Q: One leucine on a target helix touches both antibody chains in the starting model. The target is a Trm112 family protein from Nitrosopumilus sp., and the binder is an Fv.

Target: MKKKMMEILVCPIDKHFPLEIFESNSKKDLVIEGALYCSECSRFYPILEEIPILLPDELRDKKQDLAFLENNKKILPEKIVNNALPWHL

Starting design: VH: QVQLQQSGAELAKPGASVNLSCKASGYTFTKLLLHWVKQRPGQGLEWIGYIDIKRGIISYNQQFKDKATLTADKSSSTAYMQLSRLTYEDSSVYYCARAPVPNSDDPEQSNVWGTGTTVTVSS VL: DVLMTQIPLSLPVSLGDQASISCRSSQNGNKRILEAFLEWYLQKPGQSPKLLIYKASNRYSGVPDRFSGSGSGTDFTLKISRVEAEDLGVYYCFQLLFLPATFGSGTKLEIK

Computed backbone of the complex, before any changes:
Amino acid sequence: MKKKMMEILVCPIDKHFPLEIFESNSKKDLVIEGALYCSECSRFYPILEEIPILLPDELRDKKQDLAFLENNKKILPEKIVNNALPWHL
Amino acid sequence: QVQLQQSGAELAKPGASVNLSCKASGYTFTKLLLHWVKQRPGQGLEWIGYIDIKRGIISYNQQFKDKATLTADKSSSTAYMQLSRLTYEDSSVYYCARAPVPNSDDPEQSNVWGTGTTVTVSS
Amino acid sequence: DVLMTQIPLSLPVSLGDQASISCRSSQNGNKRILEAFLEWYLQKPGQSPKLLIYKASNRYSGVPDRFSGSGSGTDFTLKISRVEAEDLGVYYCFQLLFLPATFGSGTKLEIK
Repeated sequence: MKKKMMEILVCPIDKHFPLEIFESNSKKDLVIEGALYCSECSRFYPILEEIPILLPDELRDKKQDLAFLENNKKILPEKIVNNALPWHL
Repeated sequence: QVQLQQSGAELAKPGASVNLSCKASGYTFTKLLLHWVKQRPGQGLEWIGYIDIKRGIISYNQQFKDKATLTADKSSSTAYMQLSRLTYEDSSVYYCARAPVPNSDDPEQSNVWGTGTTVTVSS
Repeated sequence: DVLMTQIPLSLPVSLGDQASISCRSSQNGNKRILEAFLEWYLQKPGQSPKLLIYKASNRYSGVPDRFSGSGSGTDFTLKISRVEAEDLGVYYCFQLLFLPATFGSGTKLEIK
């Protein structure tokens, strides 16, 4: 995901802008892996292989999301790993 | 189990508008996320968009953003799609569907399609 | 938009044959991300589409075990171990990761 996308991305649940970004793996202006976070609804959205998964809860994959959190728990803030919606560790 | 009852066939003239309905039963309507799909005669499936009933959130395929308008009426448990400024290319079968939720832990996870509504645009 | 390319477009078989249908995504695949959002549908003549496989490899409730899905990255496969008459129709792959969601071009399974 290019970092310039943060200028236009909104929460798919409440349309909140701006989203917060936390980078786990990035290269210059490109985020390869990380998380987006909505401060209004407390949801996180994985960035996996440069792709932000900006989907409603019903269209998310819980198993993939929990694996993402497990793999990134040392880098991402506690508010995401342990407290975020739609699910956390 | 959820059931999706779609409205009957529509015959319309070019330039007109039609309203297609999709009535849900056997499940809590406000928990549904409904997809709308177009199929031209003898052709494949095209995704129009979805509506999240509880939140009123709508996502459109850009190709349909100026053609289709998705709405829902919670009191009648009915979702609607209005097709506007009809052309001959809008002649198709239109489906509403509940796609499976990727989260397999949902006990109401079911894939359900309506039977489709045929729209024919003719002079 | 993500293009989902199916091969073959038409697959003539005899009853009892094994059938194999391929679906390829035009986006950069990763083995874990796209497969969680990949589905297979069968549309029999005159009917609505019905889900066969979700998350690339999981059979939907009531789907016979002769159907199996596999694949990763950009390449996915649906297999039917022994084709029966009720299996005839058009098969579609579908992805909902990259909006707009897209269906594959379809594969018609028909009798020789």

How do I read the results?

A: Every structure and binding effect is a computational call, not a measurement. Numbering runs sequentially along each chain. Binder residues are marked heavy or light; unmarked ones, like that leucine, L59, are the target's. Each design is compared with the template, the best so far.

Q: Is heavy I57F/N103W worse at binding than the starting template?

A: Yes, it is predicted to be far worse. Heavy I57 rests on I13 and heavy N103 on K62, but the variant has no reliable pose. Either aromatic ring might be too bulky.

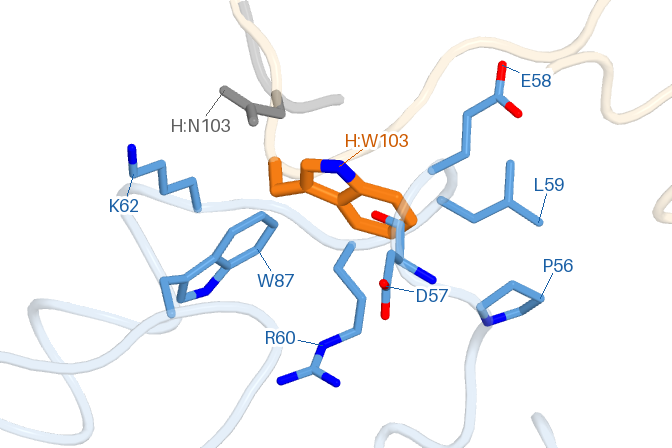
Heavy N103W overlaid on the template's pose near R60, K62 and W87, with the old side chain gray, the new one orange and target residues blue. The close-ups each come from a single predicted structure, whose polar contacts are dashed; some don't hold up in repeat predictions, and the text doesn't count them.

Q: Does heavy L32Y improve complementarity?

A: No, predicted binding worsens sharply, and the model cannot place the binder confidently. Heavy L32 has no steady target contact here, so contacts don't explain the loss.

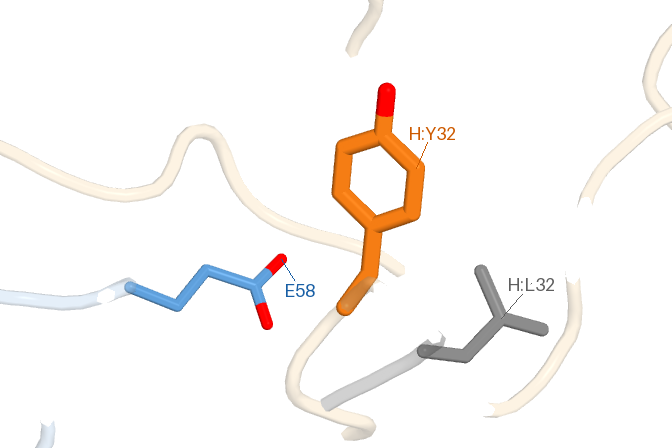
Heavy L32Y overlaid on the template's pose beside E58.

Q: How would heavy L33K/light F98W change engagement?

A: It greatly weakens predicted engagement. Heavy L33 lies against L59 and light F98 against I51; afterwards, no dependable pose emerges. A charge beside leucine or a larger ring beside isoleucine could be responsible.

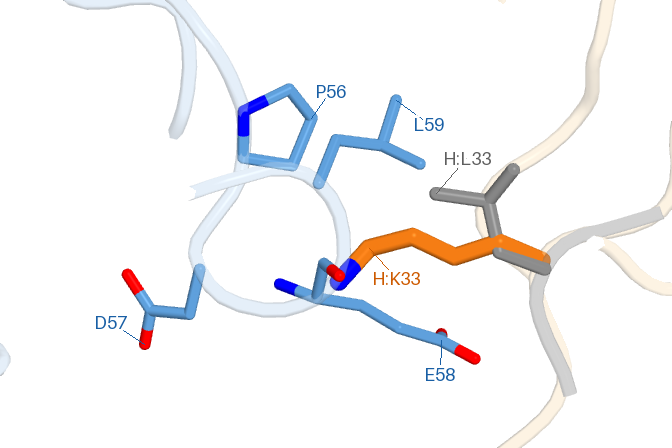
Heavy L33K overlaid on the template's pose near E58 and L59.

Q: Summarise the consequence of heavy R55P/light L96N.

A: Much reduced predicted binding, with an uncertain pose. Heavy R55 touches I13 and forms a salt bridge with D57, while light L96 meets L59. Proline cannot make that bridge, and asparagine is a polar partner for leucine; either may matter.

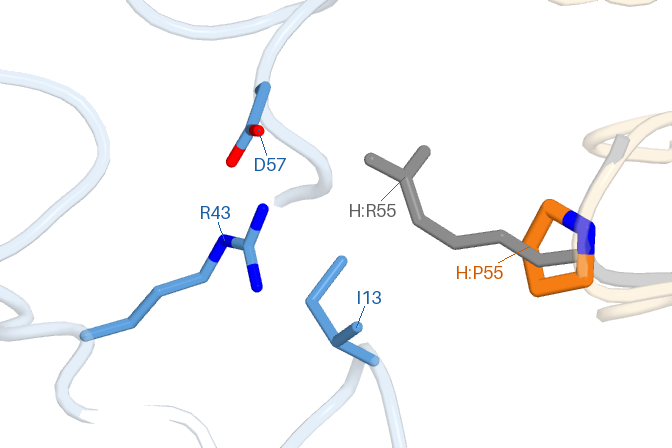
Heavy R55P overlaid on the template's pose near I13, R43 and D57.

Q: Would heavy Y50Q with light R32T/F98L hurt binding?

A: Yes, it's predicted to hurt badly, leaving no trustworthy pose. In the template, heavy Y50 covers P56 and L59, light F98 meets I51, and light R32 has no steady partner. Losing two rings may strip away nonpolar contact, though no change is isolated.

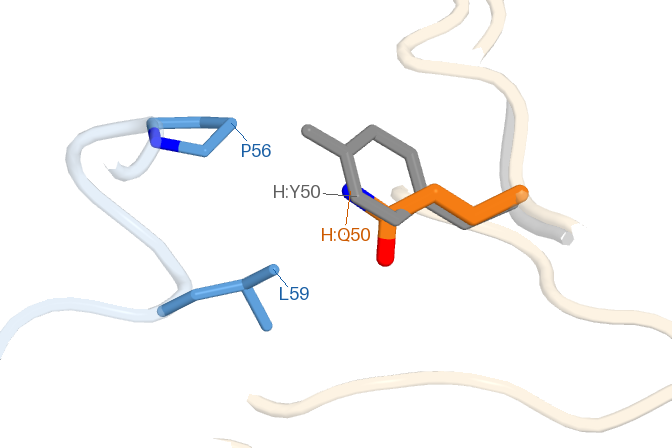
Heavy Y50Q overlaid on the template's pose near P56 and L59.

Q: Is heavy R55H with light R32K/L96I worth synthesizing for tighter binding?

A: Likely yes: predicted binding improves, and this becomes the template. Heavy H55 still touches I13 and D57, giving up the salt bridge but also the like-charge clash with R43. Light K32 gains a backbone hydrogen bond to E49, light K31 reaches I51, and light I96 stays on L59. Any of the changes could contribute.

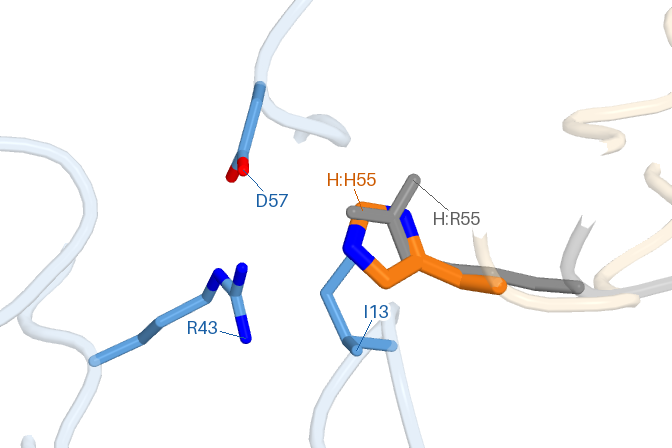
Heavy R55H near I13, R43 and D57.

Q: Is light F37A worse than the template?

A: Yes, far worse in prediction, with no convincing pose. The ring of light F37 sits against L55, and alanine probably leaves that hydrophobic surface uncovered.

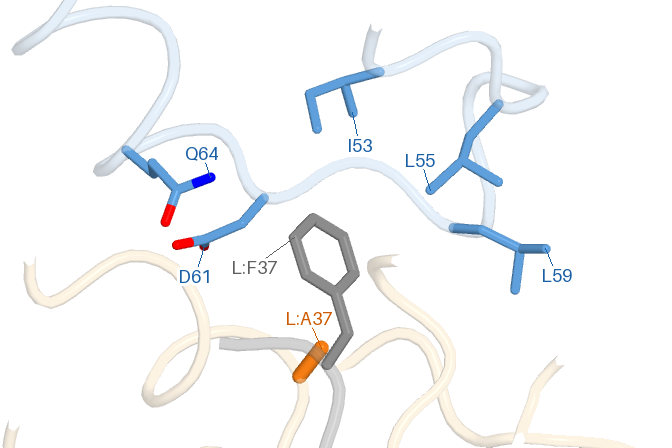
Light F37A near I53, L55 and L59.

Q: Does heavy A99L improve complementarity?

A: Yes, predicted binding improves greatly, making this the template. Alanine only grazes E58 and L59, and leucine only grazes L59, so the benefit looks indirect, perhaps from reshaping the loops. Heavy L32 now meets E58, heavy L33 gains a backbone hydrogen bond to it, and heavy I57 reaches K15, although heavy Y50 leaves L59.

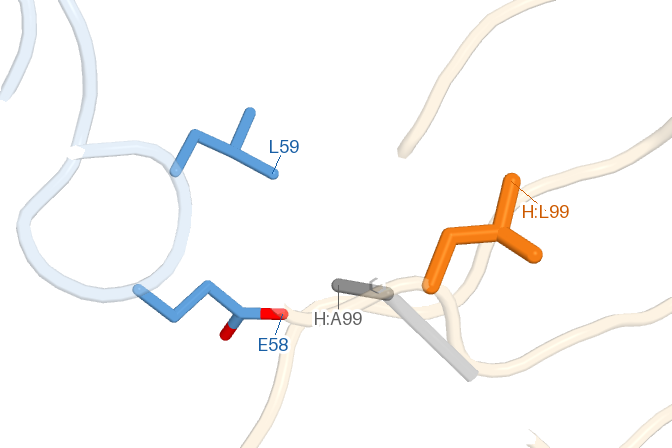
Heavy A99L near E58 and L59.

Q: How would heavy I57P/light L99W change engagement?

A: It severely weakens predicted engagement, and the pose becomes unreliable. Heavy I57 contacts I13 and K15, and light L99 contacts L55. Proline may distort its loop, or tryptophan may not fit.

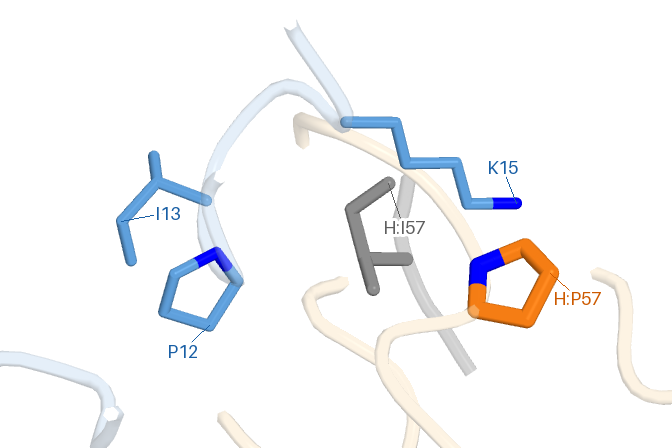
Heavy I57P near P12, I13 and K15.

Q: What is the consequence of light K55P?

A: Greatly reduced predicted binding. Light K55 forms a salt bridge with D61, whereas proline has no steady contact. Heavy V101 also loses its backbone hydrogen bond with E58, so the disturbance seems to spread beyond the charge pair.

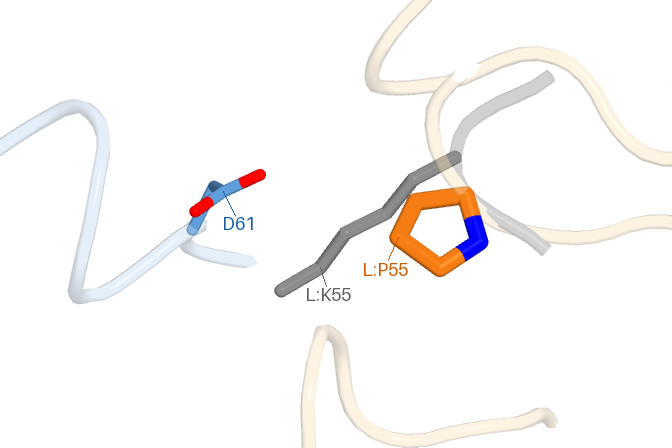
Light K55P beside D61.

Q: Would heavy V101S/P102L with light A36V hurt?

A: Yes, it's predicted to hurt a lot. Heavy L102, replacing a proline with no steady contact, takes over heavy V101's backbone bond with E58 and contact with L59. Heavy S101 hydrogen-bonds to E58's backbone, and light V36 stays on D61. Heavy L32 and P100 leave E58, while heavy R98 gains a salt bridge there. This mixed exchange identifies no culprit.

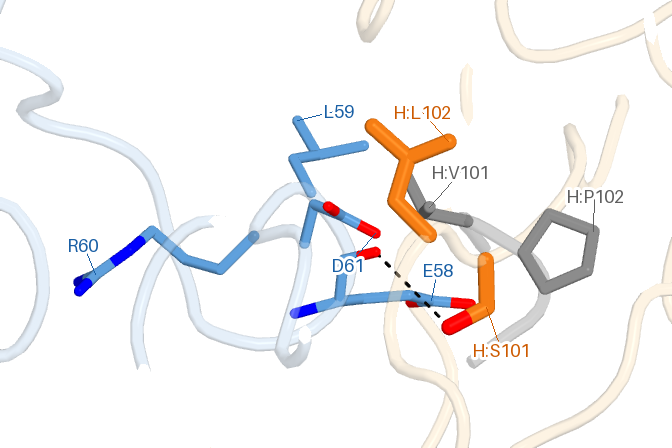
Heavy V101S/P102L near E58, L59, R60 and D61.

Q: Is light F37D worth making?

A: No, it is expected to bind far worse, and no firm pose is found. Aspartate replaces the ring against L55 with a small charged group. Together with the alanine result, this suggests a need for nonpolar bulk.

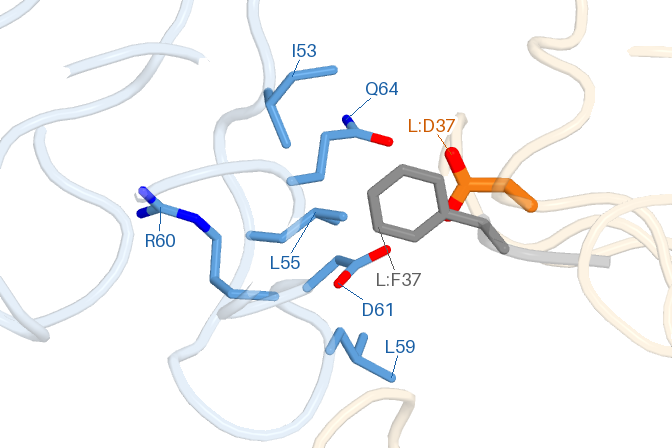
Light F37D near I53, L55 and D61.

Q: Is light K55Y worse than the template?

A: Yes, it is predicted to be much worse. Tyrosine touches D61 and hydrogen-bonds to it, but cannot keep the salt bridge. As with proline, heavy V101's backbone bond with E58 also disappears. Positive charge seems to matter here.

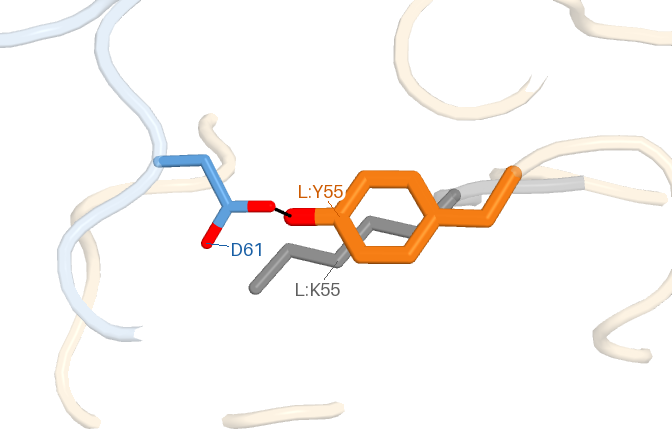
Light K55Y beside D61.

Q: Does heavy S104D/light I33V improve complementarity?

A: No, predicted binding worsens greatly. Light I33 touches L48, E49, I51, I53 and Q64, with a backbone bond to E49; valine keeps only L48. Heavy L33 loses its bond to E58. Heavy position 104 has no steady contact either way, though added negative charge might disturb a loop facing E58 and D61.

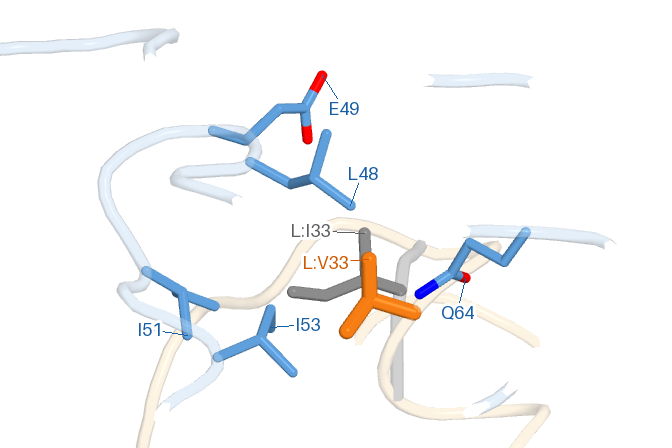
Light I33V near L48, E49, I51, I53 and Q64.

Q: How would light I96P change engagement?

A: It weakens predicted engagement. Isoleucine lies against L59, whereas proline only brushes L55. Heavy H35 and Y50 move onto L59, but heavy L33 loses its packing on E58 and L59. A longer aliphatic side chain seems to suit this spot.

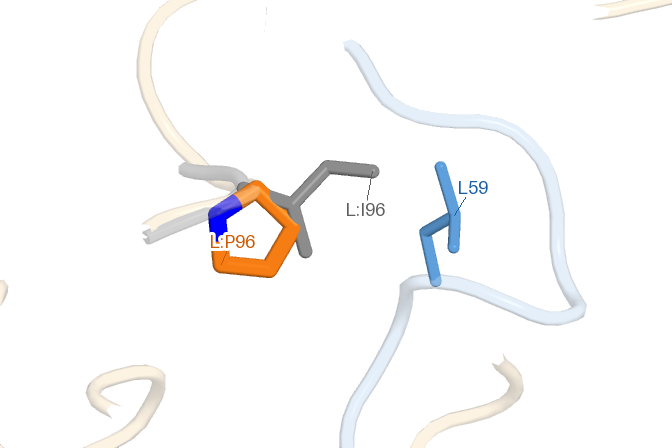
Light I96P beside L59.

Q: Summarise the consequence of heavy L32Y/L33F with light L97V.

A: Sharply reduced predicted binding, without a credible pose. In the template, heavy L32 touches E58, heavy L33 spans P56, E58 and L59, and light L97 meets I53. The rings may crowd this surface. Heavy L32Y fares badly alone too, so the other changes cannot be judged.

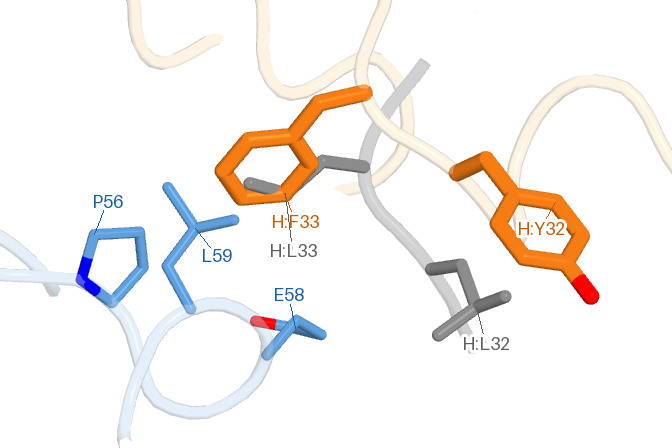
Heavy L32Y/L33F near P56, E58 and L59.

Q: Would heavy V101S/light I33V hurt?

A: No, it's predicted to help, and it becomes the template. Heavy S101 trades valine's backbone bond with E58 and contact with L59 for a side-chain hydrogen bond to E58's backbone. Heavy P102 settles against L59, R60 and D61. Light V33 touches less than isoleucine but keeps L48 and the backbone bond to E49. Both changes also appear in poorer designs, so their company evidently matters.

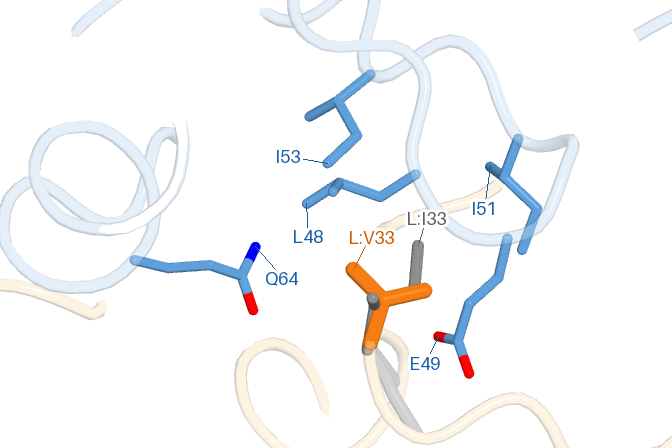
Light I33V near L48, E49 and I51.

Q: Is heavy P102L/light A36V worth synthesizing?

A: No, it is predicted to bind far worse. Heavy L102 keeps D61 but loses proline's contacts with L59 and R60, and heavy S101's bond to E58 goes. Light V36 adds Q64 to alanine's contact with D61. Losing proline's rigidity or crowding D61 could explain it.

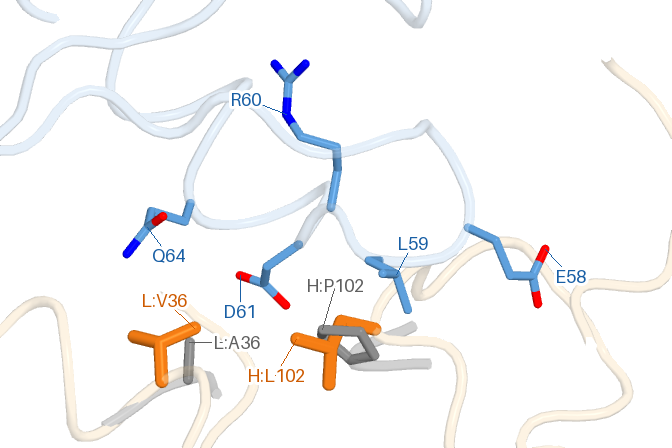
Heavy P102L and light A36V near L59, R60, D61 and Q64.

Q: Which design is best overall?

A: The one carrying heavy R55H/A99L/V101S and light R32K/I33V/L96I. Its modelled interface is confident, and its predicted binding is far better than the start's.

Final design: VH: QVQLQQSGAELAKPGASVNLSCKASGYTFTKLLLHWVKQRPGQGLEWIGYIDIKHGIISYNQQFKDKATLTADKSSSTAYMQLSRLTYEDSSVYYCARLPSPNSDDPEQSNVWGTGTTVTVSS VL: DVLMTQIPLSLPVSLGDQASISCRSSQNGNKKVLEAFLEWYLQKPGQSPKLLIYKASNRYSGVPDRFSGSGSGTDFTLKISRVEAEDLGVYYCFQILFLPATFGSGTKLEIK

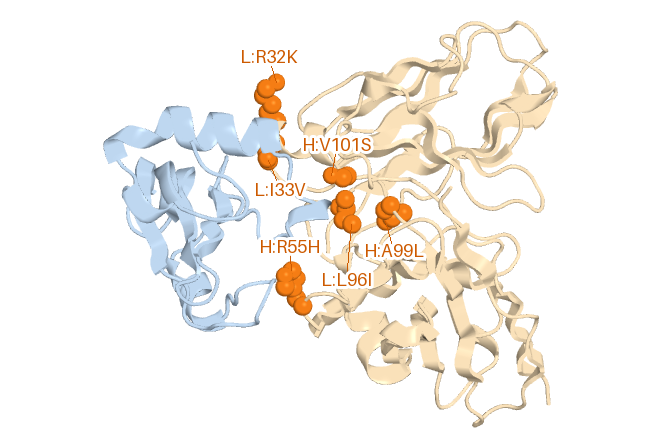
The final complex, with the target pale blue, the binder pale orange and changed side chains as orange spheres.

Q: What does this target want from a binder?

A: The predictions favor nonpolar cover for its hydrophobic residues: light F37 and L99 on L55, light L97 and F98 on I51, heavy L33 and light I96 on L59, heavy Y50 on P56, and heavy H55 and I57 on I13. Heavy L99 appears to support the interface indirectly.

They also favor polar partners for the acidic residues: salt bridges from light K55 to D61 and heavy R98 to E58, hydrogen bonds from heavy L33 and S101 to E58, and others from light K31, K32 and V33 to E49. Heavy P102 lies across L59 to D61 in the best model.

They argue against small or charged side chains at light 37, losing the lysine at light 55, proline at light 96 and tyrosine at heavy 32. Heavy P102L/light A36V is disfavored as a pair, and extra bulk at heavy 33 or 103 or light 98 or 99 is suspect, though only tested alongside other changes.